# Antibody edits against the ANKHD1 KH domain

The target is the KH domain of human ankyrin repeat and KH domain-containing protein 1 (ANKHD1).

Target sequence: RRSKKLSVPASVVSRIMGRGGCNITAIQDVTGAHIDVDKQKDKNGERMITIRGGTESTRYAVQLI

Starting antibody Fv, with its heavy chain (HC) and light chain (LC) each numbered sequentially: VH: DVQLQESGPGLVKPSQSLSLTCTVTGYSIAFLILDNWIRQFPGNELEWMGYISNSGITYYNPSLKSRISITRDTSKNQFFLQLNPVTTEDTATYYCARLEFGEYISVYWGQGTLVTVSA VL: DIKMTQSPSLMSASPGEKVTMTCSASSSVRNVYWYQQKPRSSPKPWIYLTSNLASGVPARFSGSGSGTSYSLTISSMEAEDAATYYCQQLKGRSSTFGAGTKLEIK

The two are predicted to dock like this:
């Protein structure tokens, strides 16, 4: 029932996504969280990541990222 | 290339503590690492026991939560399992395993070490 | 806790035969991971994220499935494929393995 938003550099997004999205998929499996990455960069070249799920799942996903 | 090796005593008495070490060698550039303990019982059933992340966050199998501790020593590139107290039902082959998130997902397993719990 | 049920527990195949084994979850999972284990060896990563072959895994292997039903397929059995195969789920902060399918060569 929680939603967390993070603004991160594009290089961080690339590492989180992994090849073919394999990392983000596995991170969602491990944490139990849902993770969405905005397609558009903001004016500073950063991208928004939205993490949703239970309190513990969301906290864990933020900590791993 | 990463290699893992378990070490520790192969025989433990009931009601005592089981302590194992996993020593990791090789080079890794992964941004996220999960270091796991997994055991395989006689009869080949596998059980995930828990992991510790490269930032020190731990998660444990709920069935073991009251008895398990996973810790690490980053200066020696080692992580540890403590299971206390043990019974004969904890007799198993214990594996350490690493999940690395880099360009690709990589999984490495040690060779395993047999631990027998017997009076 | 999600129970993973593998079927069959034991099967045999001749060289060249197509082999399919299944893994059923007691409730919906996002992905399944497969491992190959031979006697006196540790499990080896075989298929990750349901359908992706681990490094060094022959192209004759494939994985598929969704929800509660997953499978591993060998398009043409070879002698070296005789092993026990385990499936694993990772939903949430816990994990469970299936009991394994032992595959023998005829």
């Amino acid at each position: 029932r929680r939603s967390k938003k993070l603004s991160v550099p594009a290089s961080v997004v690339s590492r989180i996504m992994g090849r073919g999205g394999c990392n983000i998929t596995a991170i969602q499996d491990v944490t139990g969280a849902h993770i969405d990455v905005d397609k558009q960069k903001d004016k500073n070249g950063e991208r928004m990541i939205t993490i949703r799920g239970g309190t513990e799942s969301t906290r864990y996903a933020v900590q791993l990222i | 290339d990463v290699q893992l090796q378990e070490s520790g005593p192969g025989l433990v008495k009931p009601s005592q503590s089981l302590s194992l070490t996993c020593t990791v060698t090789g080079y890794s550039i992964a941004f996220l690492i999960l270091d796991n303990w997994i055991r395989q019982f006689p009869g080949n059933e596998l059980e995930w026991m828990g992991y510790i992340s490269n930032s020190g966050i731990t998660y444990y199998n709920p069935s073991l939560k009251s008895r398990i501790s996973i810790t690490r020593d980053t200066s020696k590139n080692q992580f540890f399992l403590q299971l206390n107290p043990v019974t004969t039902e904890d007799t198993a082959t214990y594996y350490c395993a690493r999940l690395e998130f880099g360009e690709y997902i990589s999984v490495y397993w040690g060779q395993g070490t047999l631990v027998t719990v017997s009076a | 806790d999600i129970k993973m049920t593998q079927s069959p527990s034991l099967m045999s195949a001749s060289p060249g035969e197509k082999v399919t084994m299944t893994c059923s979850a007691s409730s919906s999972v996002r992905n399944v991971y497969w491992y190959q284990q031979k006697p006196r060896s540790s499990p080896k990563p075989w298929i990750y994220l349901t359908s992706n072959l681990a490094s060094g895994v022959p192209a004759r292997f494939s994985g598929s499935g969704s929800g509660t039903s997953y499978s591993l397929t060998i398009s043409s059995m070879e002698a070296e494929d005789a092993a026990t195969y385990y499936c694993q789920q990772l939903k949430g902060r816990s994990s469970t393995f299936g009991a394994g399918t032992k595959l023998e060569i005829k």

Every structure and binding effect described here comes from computation, and none is an experimental finding.

## The heavy-chain loops

Is the HC Y59H design predicted to bind more strongly than the starting design, the first incumbent? No, the two are about equivalent, and the incumbent stays. In CDR-H2, HC Tyr59 hydrogen-bonds to target Glu56 and rests against target Tyr60. Histidine keeps a ring against Tyr60 and moves its hydrogen bond to that residue, apparently an even exchange.

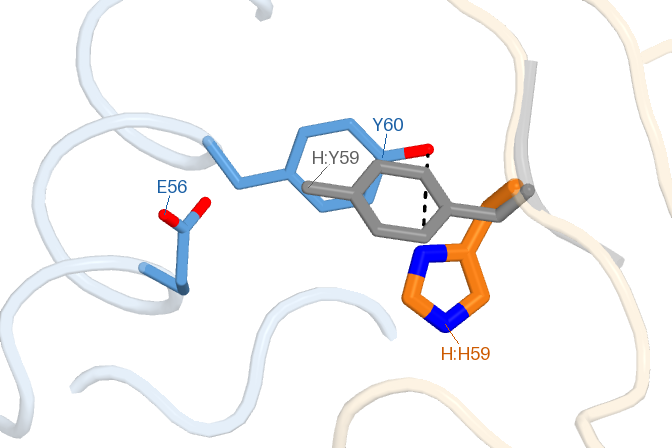
HC Y59H near target Glu56 and Tyr60, with the old side chain gray, the new one orange and target residues blue. Dashes in these pictures mark polar contacts in a single prediction; some don't hold up in repeat predictions, and the text doesn't count them.

After HC F31W, does predicted binding go down? No, it goes up, and this design becomes the incumbent. In CDR-H1, HC Phe31 lies against target Arg15 alone. Tryptophan also reaches target Ile16 and Ile27 and hydrogen-bonds to the Arg15 backbone. Its larger ring probably covers more of this hydrophobic patch, while its NH offers a donor that phenylalanine lacks.

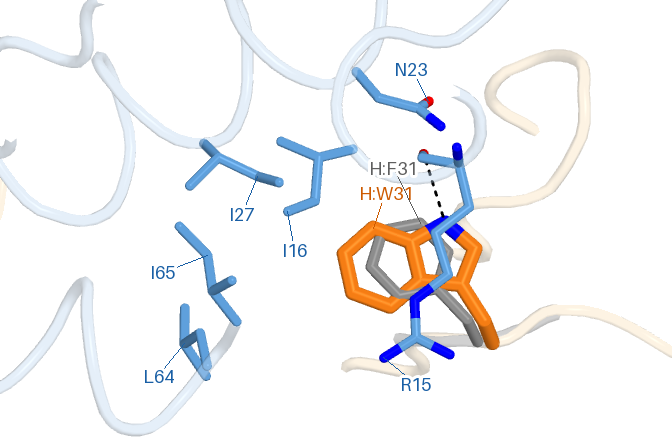
HC F31W among target Arg15, Ile16, Asn23, Ile27, Leu64 and Ile65.

Do HC L34V and HC Y104E together favor binding or disfavor it? They are predicted to disfavor it, and both are dropped. In CDR-H1, the shorter valine loses the steady contact that HC Leu34 makes with target Val30. In CDR-H3, glutamate replaces the hydrogen bond from HC Tyr104 to target Arg19 with a salt bridge. HC Glu103 already pairs with that arginine, so a second acid may add little, but the two edits' effects cannot be separated.

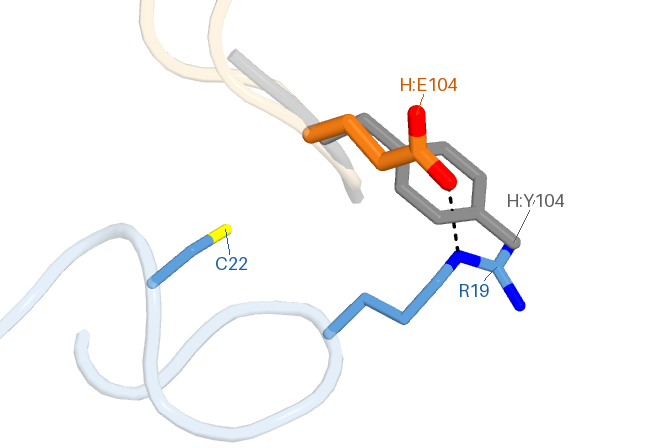
HC Y104E beside target Arg19 and Cys22.

After HC I105L, is the antibody expected to bind more or less avidly? More avidly, it seems, making this the new incumbent. HC Ile105 in CDR-H3 touches target Cys22, whereas leucine touches both Cys22 and Ala26. Branching farther from the backbone may suit this helix face better. Elsewhere, HC Tyr59 gains hydrogen bonds to target Glu56 and Arg59 while HC Tyr104 loses its bond to target Arg19, so the benefit need not be purely local.

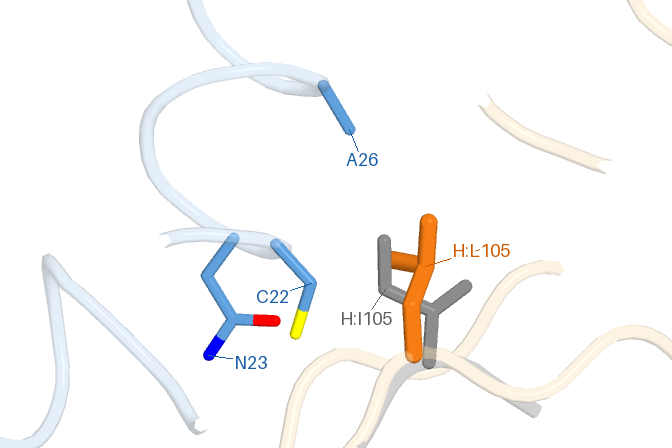
HC I105L beside target Cys22, Asn23 and Ala26.

With HC W31F and HC I57S, which way does predicted binding move? Downward, so the incumbent stands. Phenylalanine at HC 31 retains target Arg15 and Ile16 but gives up Ile27 and the backbone hydrogen bond. In CDR-H2, serine only grazes target Gln63, which HC Ile57 packs against, and neighboring HC Tyr59 loses its bonds to target Glu56 and Arg59. Both edits remove nonpolar surface, and either could contribute.

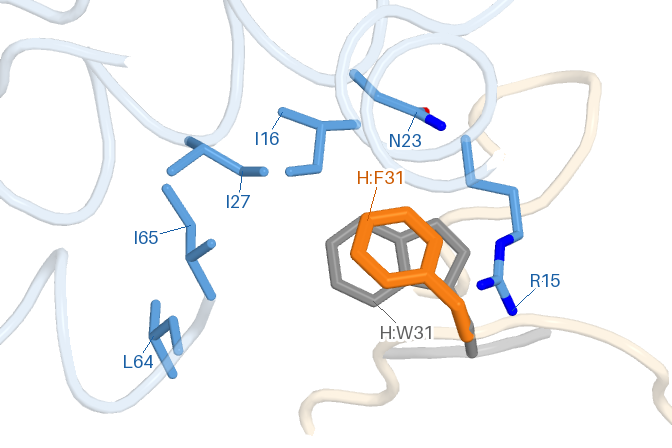
HC W31F among target Arg15, Ile16, Asn23, Ile27, Leu64 and Ile65.

## The light-chain loops and CDR-H3

Is the LC N31A design a stronger predicted binder than the incumbent? Yes, and it takes the incumbent's place. In CDR-L1, LC Asn31 packs against target Asp29 and hydrogen-bonds to it. Alanine bonds to Asp29 through its backbone instead. LC Arg30 gains a backbone bond to Asp29 and a bond to target His34, though its bond to the target Ala33 backbone goes, as does that from LC Tyr33 to Asp29. The smaller side chain plausibly lets the loop's main chain settle around the aspartate.

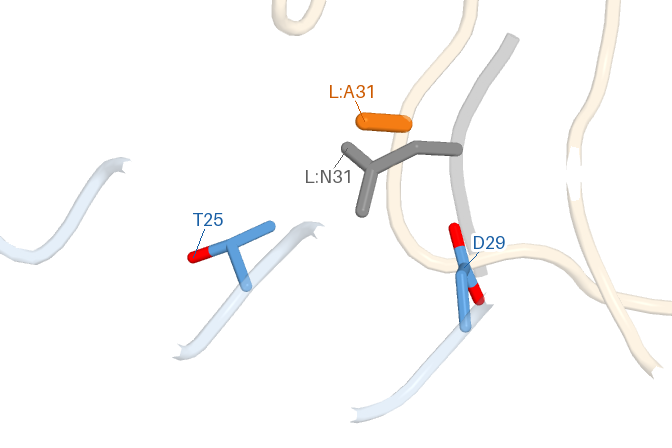
LC N31A near target Thr25 and Asp29.

After HC G102I and HC L105I, does modelled binding fall? Yes, it falls, and neither edit is kept. Isoleucine at HC 102 preserves glycine's backbone hydrogen bond to target Asn23. At HC 105, it only brushes target Cys22, Asn23 and Ala26, where leucine sits against Cys22 and Ala26. HC Trp31 and HC Tyr104 also lose their hydrogen bonds to the target. Two β-branched residues may strain CDR-H3, although their individual shares are unknown.

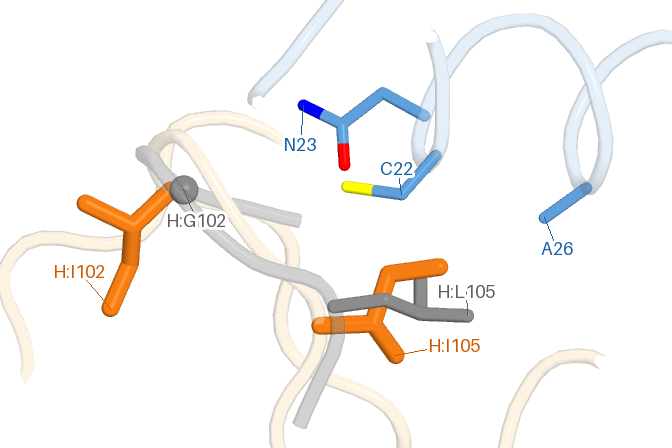
HC G102I and HC L105I near target Cys22, Asn23 and Ala26.

Does the pair LC L90Y and LC K91R favor or disfavor binding? The prediction is that it favors binding, and both edits enter the incumbent. In CDR-L3, tyrosine takes over leucine's contact with target Val30. Arginine lies against target Asp29 as lysine does, and adds a salt bridge. Meanwhile, HC Leu105 loses target Cys22 and Ala26, and LC Leu49 picks up Ala26. A broader ring and better charge pairing are both plausible benefits, but this design isolates neither.

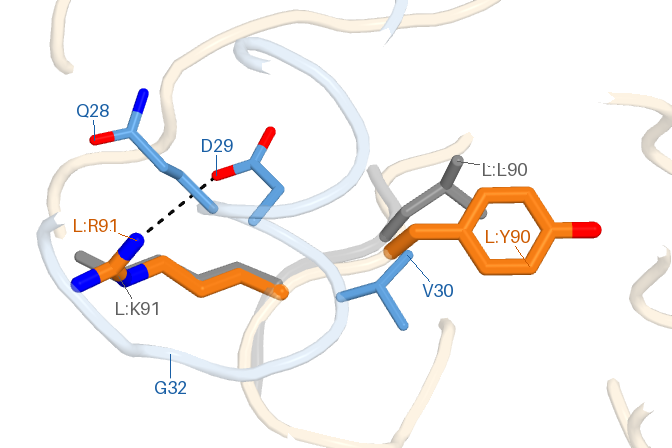
LC L90Y and LC K91R beside target Gln28, Asp29, Val30 and Gly32.

With LC R30M and LC Y90L, is binding expected to be more or less avid? Apparently neither, so the incumbent remains. Methionine at LC 30 keeps arginine's packing against target Gln28 and Asp29 and its backbone bond to Asp29, losing the bond to target His34. Leucine at LC 90 makes only glancing contact with target Asp29 and Val30, while HC Leu105 regains target Cys22 and Ala26. The His34 bond and the tyrosine ring look dispensable here, though opposing effects could be cancelling.

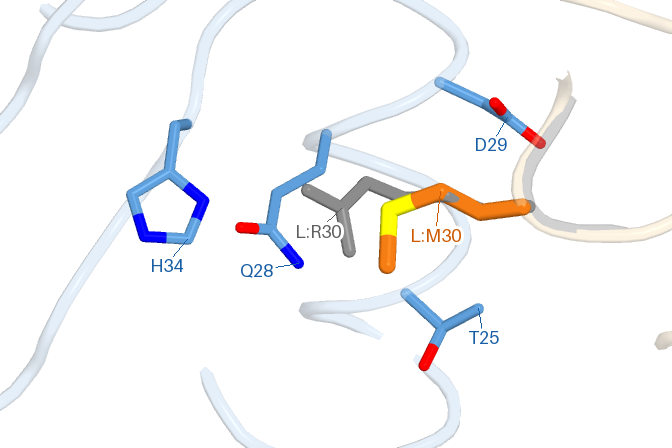
LC R30M near target Thr25, Gln28, Asp29 and His34.

For HC G102L, what is the direction of any predicted change in binding? Steeply downward, and the edit is discarded. The backbone hydrogen bond to target Asn23 survives, so the contacts do not explain the drop. Glycine may allow a backbone shape or tight fit within CDR-H3 that larger residues cannot manage, which would also fit the earlier design carrying HC G102I.

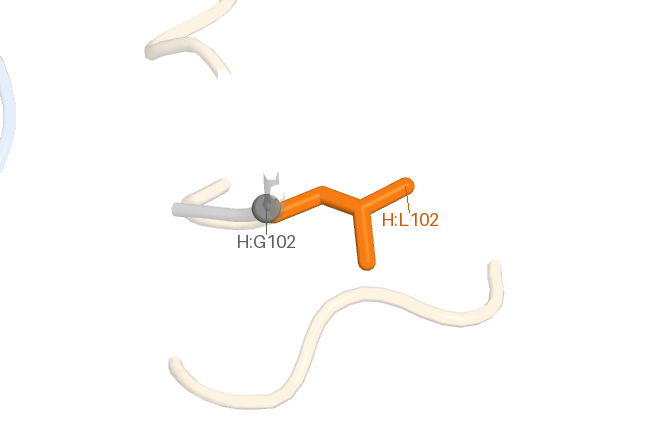
HC G102L, with no target residue close enough to be drawn.

## CDR-H2 and CDR-L3

Is the HC I57T design predicted to be a stronger binder than the incumbent? No, it is equivalent and is not adopted. HC Ile57 packs against target Tyr60 and Gln63. Threonine keeps the Tyr60 contact and hydrogen-bonds to Gln63 instead. Some polarity seems acceptable here, perhaps because threonine retains a branched shape and a methyl group, both of which serine lacks.

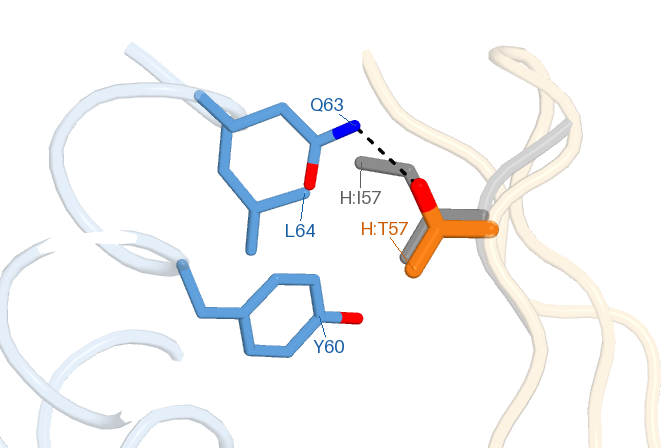
HC I57T beside target Tyr60, Gln63 and Leu64.

After LC R91K, does predicted binding decline? No, it stays level, and the incumbent keeps arginine. Lysine still lies against target Asp29 but forms no salt bridge, while LC Arg93 gains contact with target Thr31. That particular salt bridge therefore seems unnecessary, and it is unlikely to explain by itself the gain from LC L90Y and LC K91R.

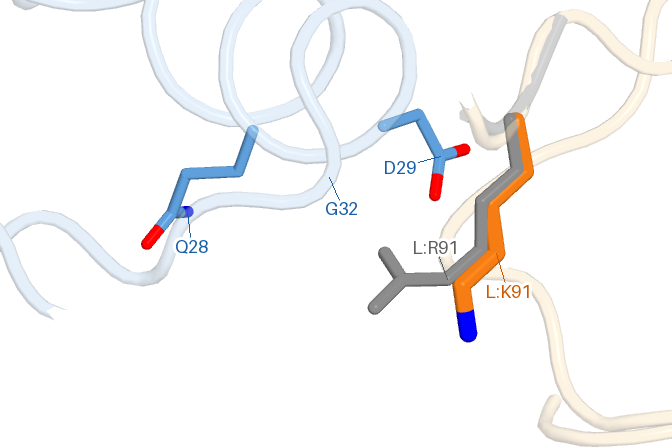
LC R91K near target Gln28, Asp29 and Gly32.

Does LC Y90S favor binding or disfavor it? It is computed to disfavor binding and is set aside. Serine scarcely reaches target Asp29 and Val30, where tyrosine rests on Val30. LC Arg30 and LC Ala31 lose their backbone bonds to Asp29, and LC Arg30 its bond to target His34, despite added heavy-chain packing. Bulk at LC 90 may help hold CDR-L1 in place, since those backbone bonds survive with leucine.

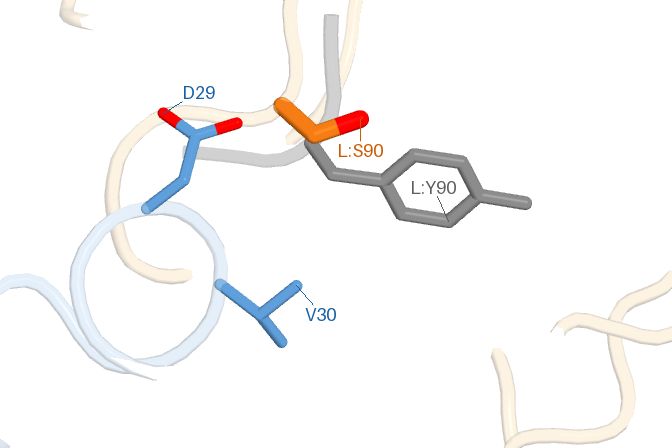
LC Y90S beside target Asp29 and Val30.

## Side chains facing the target helices

With HC W31F alone, is the antibody expected to bind more or less avidly? Less avidly, it seems, so tryptophan stays. Phenylalanine keeps only target Arg15, losing Ile16, Ile27 and the hydrogen bond to the Arg15 backbone. This mirrors the earlier gain from HC F31W, and suggests that HC W31F could account for the loss when paired with HC I57S.

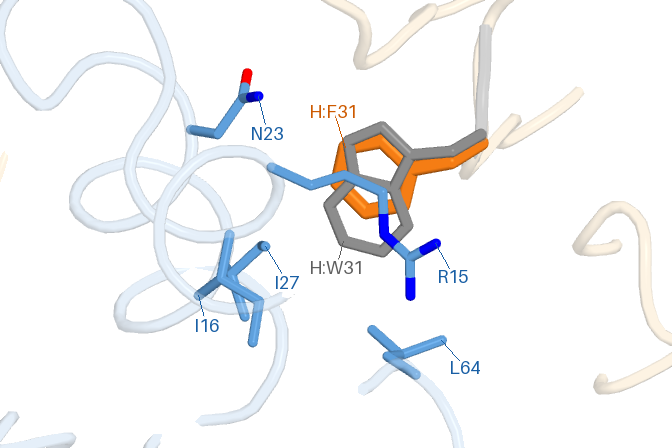
HC W31F among target Arg15, Ile16, Asn23, Ile27 and Leu64.

For HC F101H, which way does predicted binding shift? Sharply downward, leaving the incumbent in place. HC Phe101 in CDR-H3 lies across target Asn23, Ala26 and Ile27. With histidine, no reliable bound arrangement emerges, so its contacts cannot be described. A smaller, polar ring is probably a poor match for this largely nonpolar helix face.

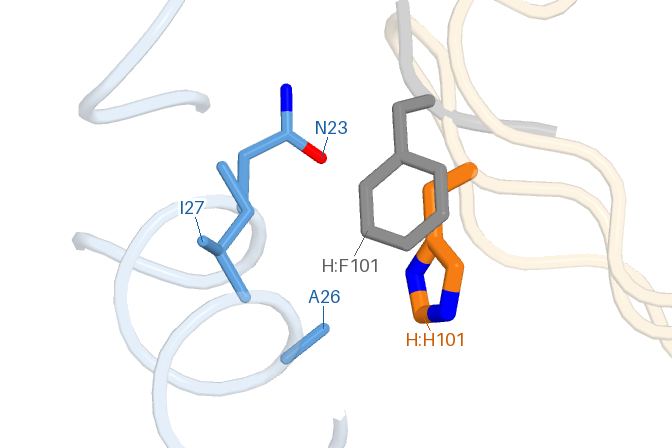
HC F101H beside target Asn23, Ala26 and Ile27.

Is the HC Y51A design a stronger predicted binder than the incumbent? No, it is far weaker and is not carried forward. HC Tyr51 in CDR-H2 both packs against and hydrogen-bonds to target Tyr60, while alanine makes no lasting target contact. HC Tyr59 also loses its bond to target Glu56, and LC Arg30 and LC Arg91 lose contacts with target Asp29. The tyrosine seems to steady the seating of both chains.

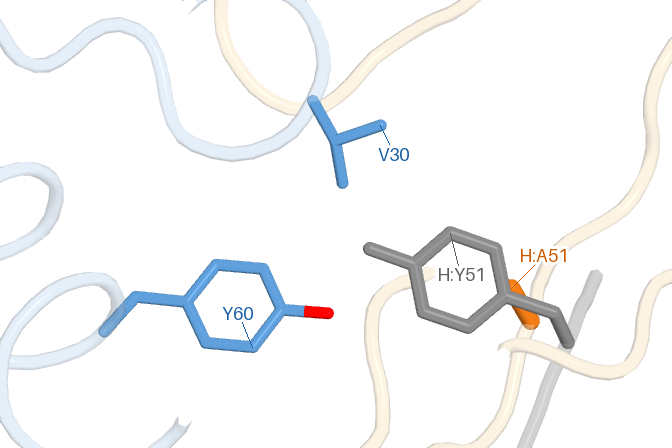
HC Y51A near target Val30 and Tyr60.

After LC R91I, does modelled binding go down? Yes, it does, and the incumbent is retained. Isoleucine still touches target Asp29 but cannot form arginine's salt bridge, and HC Tyr104 loses its bond to target Arg19. Since lysine does as well as arginine without that bridge, the likelier need is a long, flexible, positive side chain near the aspartate.

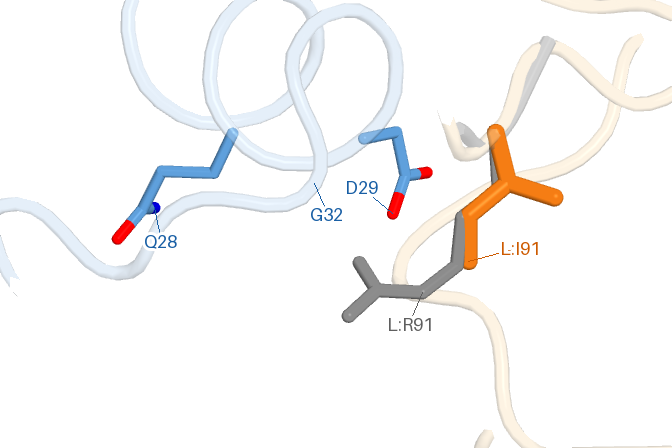
LC R91I near target Gln28, Asp29 and Gly32.

## What the target favors

The best design overall carries HC F31W, HC I105L, LC N31A, LC L90Y and LC K91R. It is predicted to bind far better than the starting design, with a confidently modelled interface.

Its sequence: VH: DVQLQESGPGLVKPSQSLSLTCTVTGYSIAWLILDNWIRQFPGNELEWMGYISNSGITYYNPSLKSRISITRDTSKNQFFLQLNPVTTEDTATYYCARLEFGEYLSVYWGQGTLVTVSA VL: DIKMTQSPSLMSASPGEKVTMTCSASSSVRAVYWYQQKPRSSPKPWIYLTSNLASGVPARFSGSGSGTSYSLTISSMEAEDAATYYCQQYRGRSSTFGAGTKLEIK

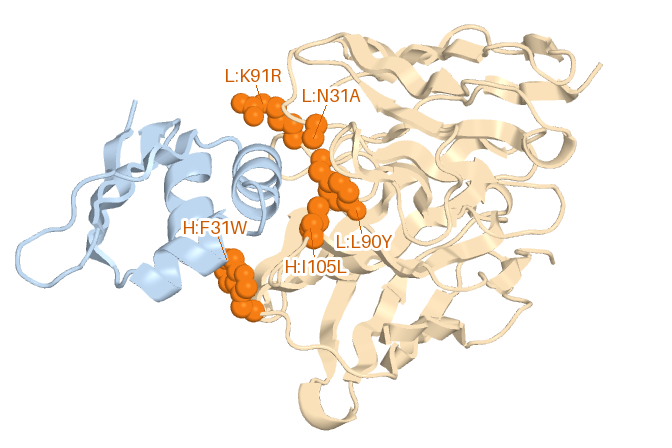
The whole final complex, with the target pale blue, the binder pale orange and side chains that differ from the start shown as orange spheres.

The predictions favor large aromatic residues against the target's helices: HC Trp31 over Arg15, Ile16 and Ile27, HC Phe101 over Asn23, Ala26 and Ile27, and HC Tyr51 against Tyr60. In CDR-H3, they favor glycine at HC 102 and leucine over isoleucine at HC 105, although that leucine has no steady target contact in the final model. HC Glu103 and HC Tyr104 engage target Arg19.

Around target Asp29 and Val30, the predictions favor a small residue at LC 31 that leaves room for backbone hydrogen bonds, a bulky one at LC 90, and arginine or lysine at LC 91. There is some latitude in CDR-H2, where threonine at HC 57 and histidine at HC 59 are each tolerated.

Above all, the predictions argue against a bulky side chain at HC 102, histidine at HC 101 and alanine at HC 51. They also disfavor phenylalanine at HC 31, serine at LC 90, isoleucine at LC 91 and the combination of HC L34V with HC Y104E.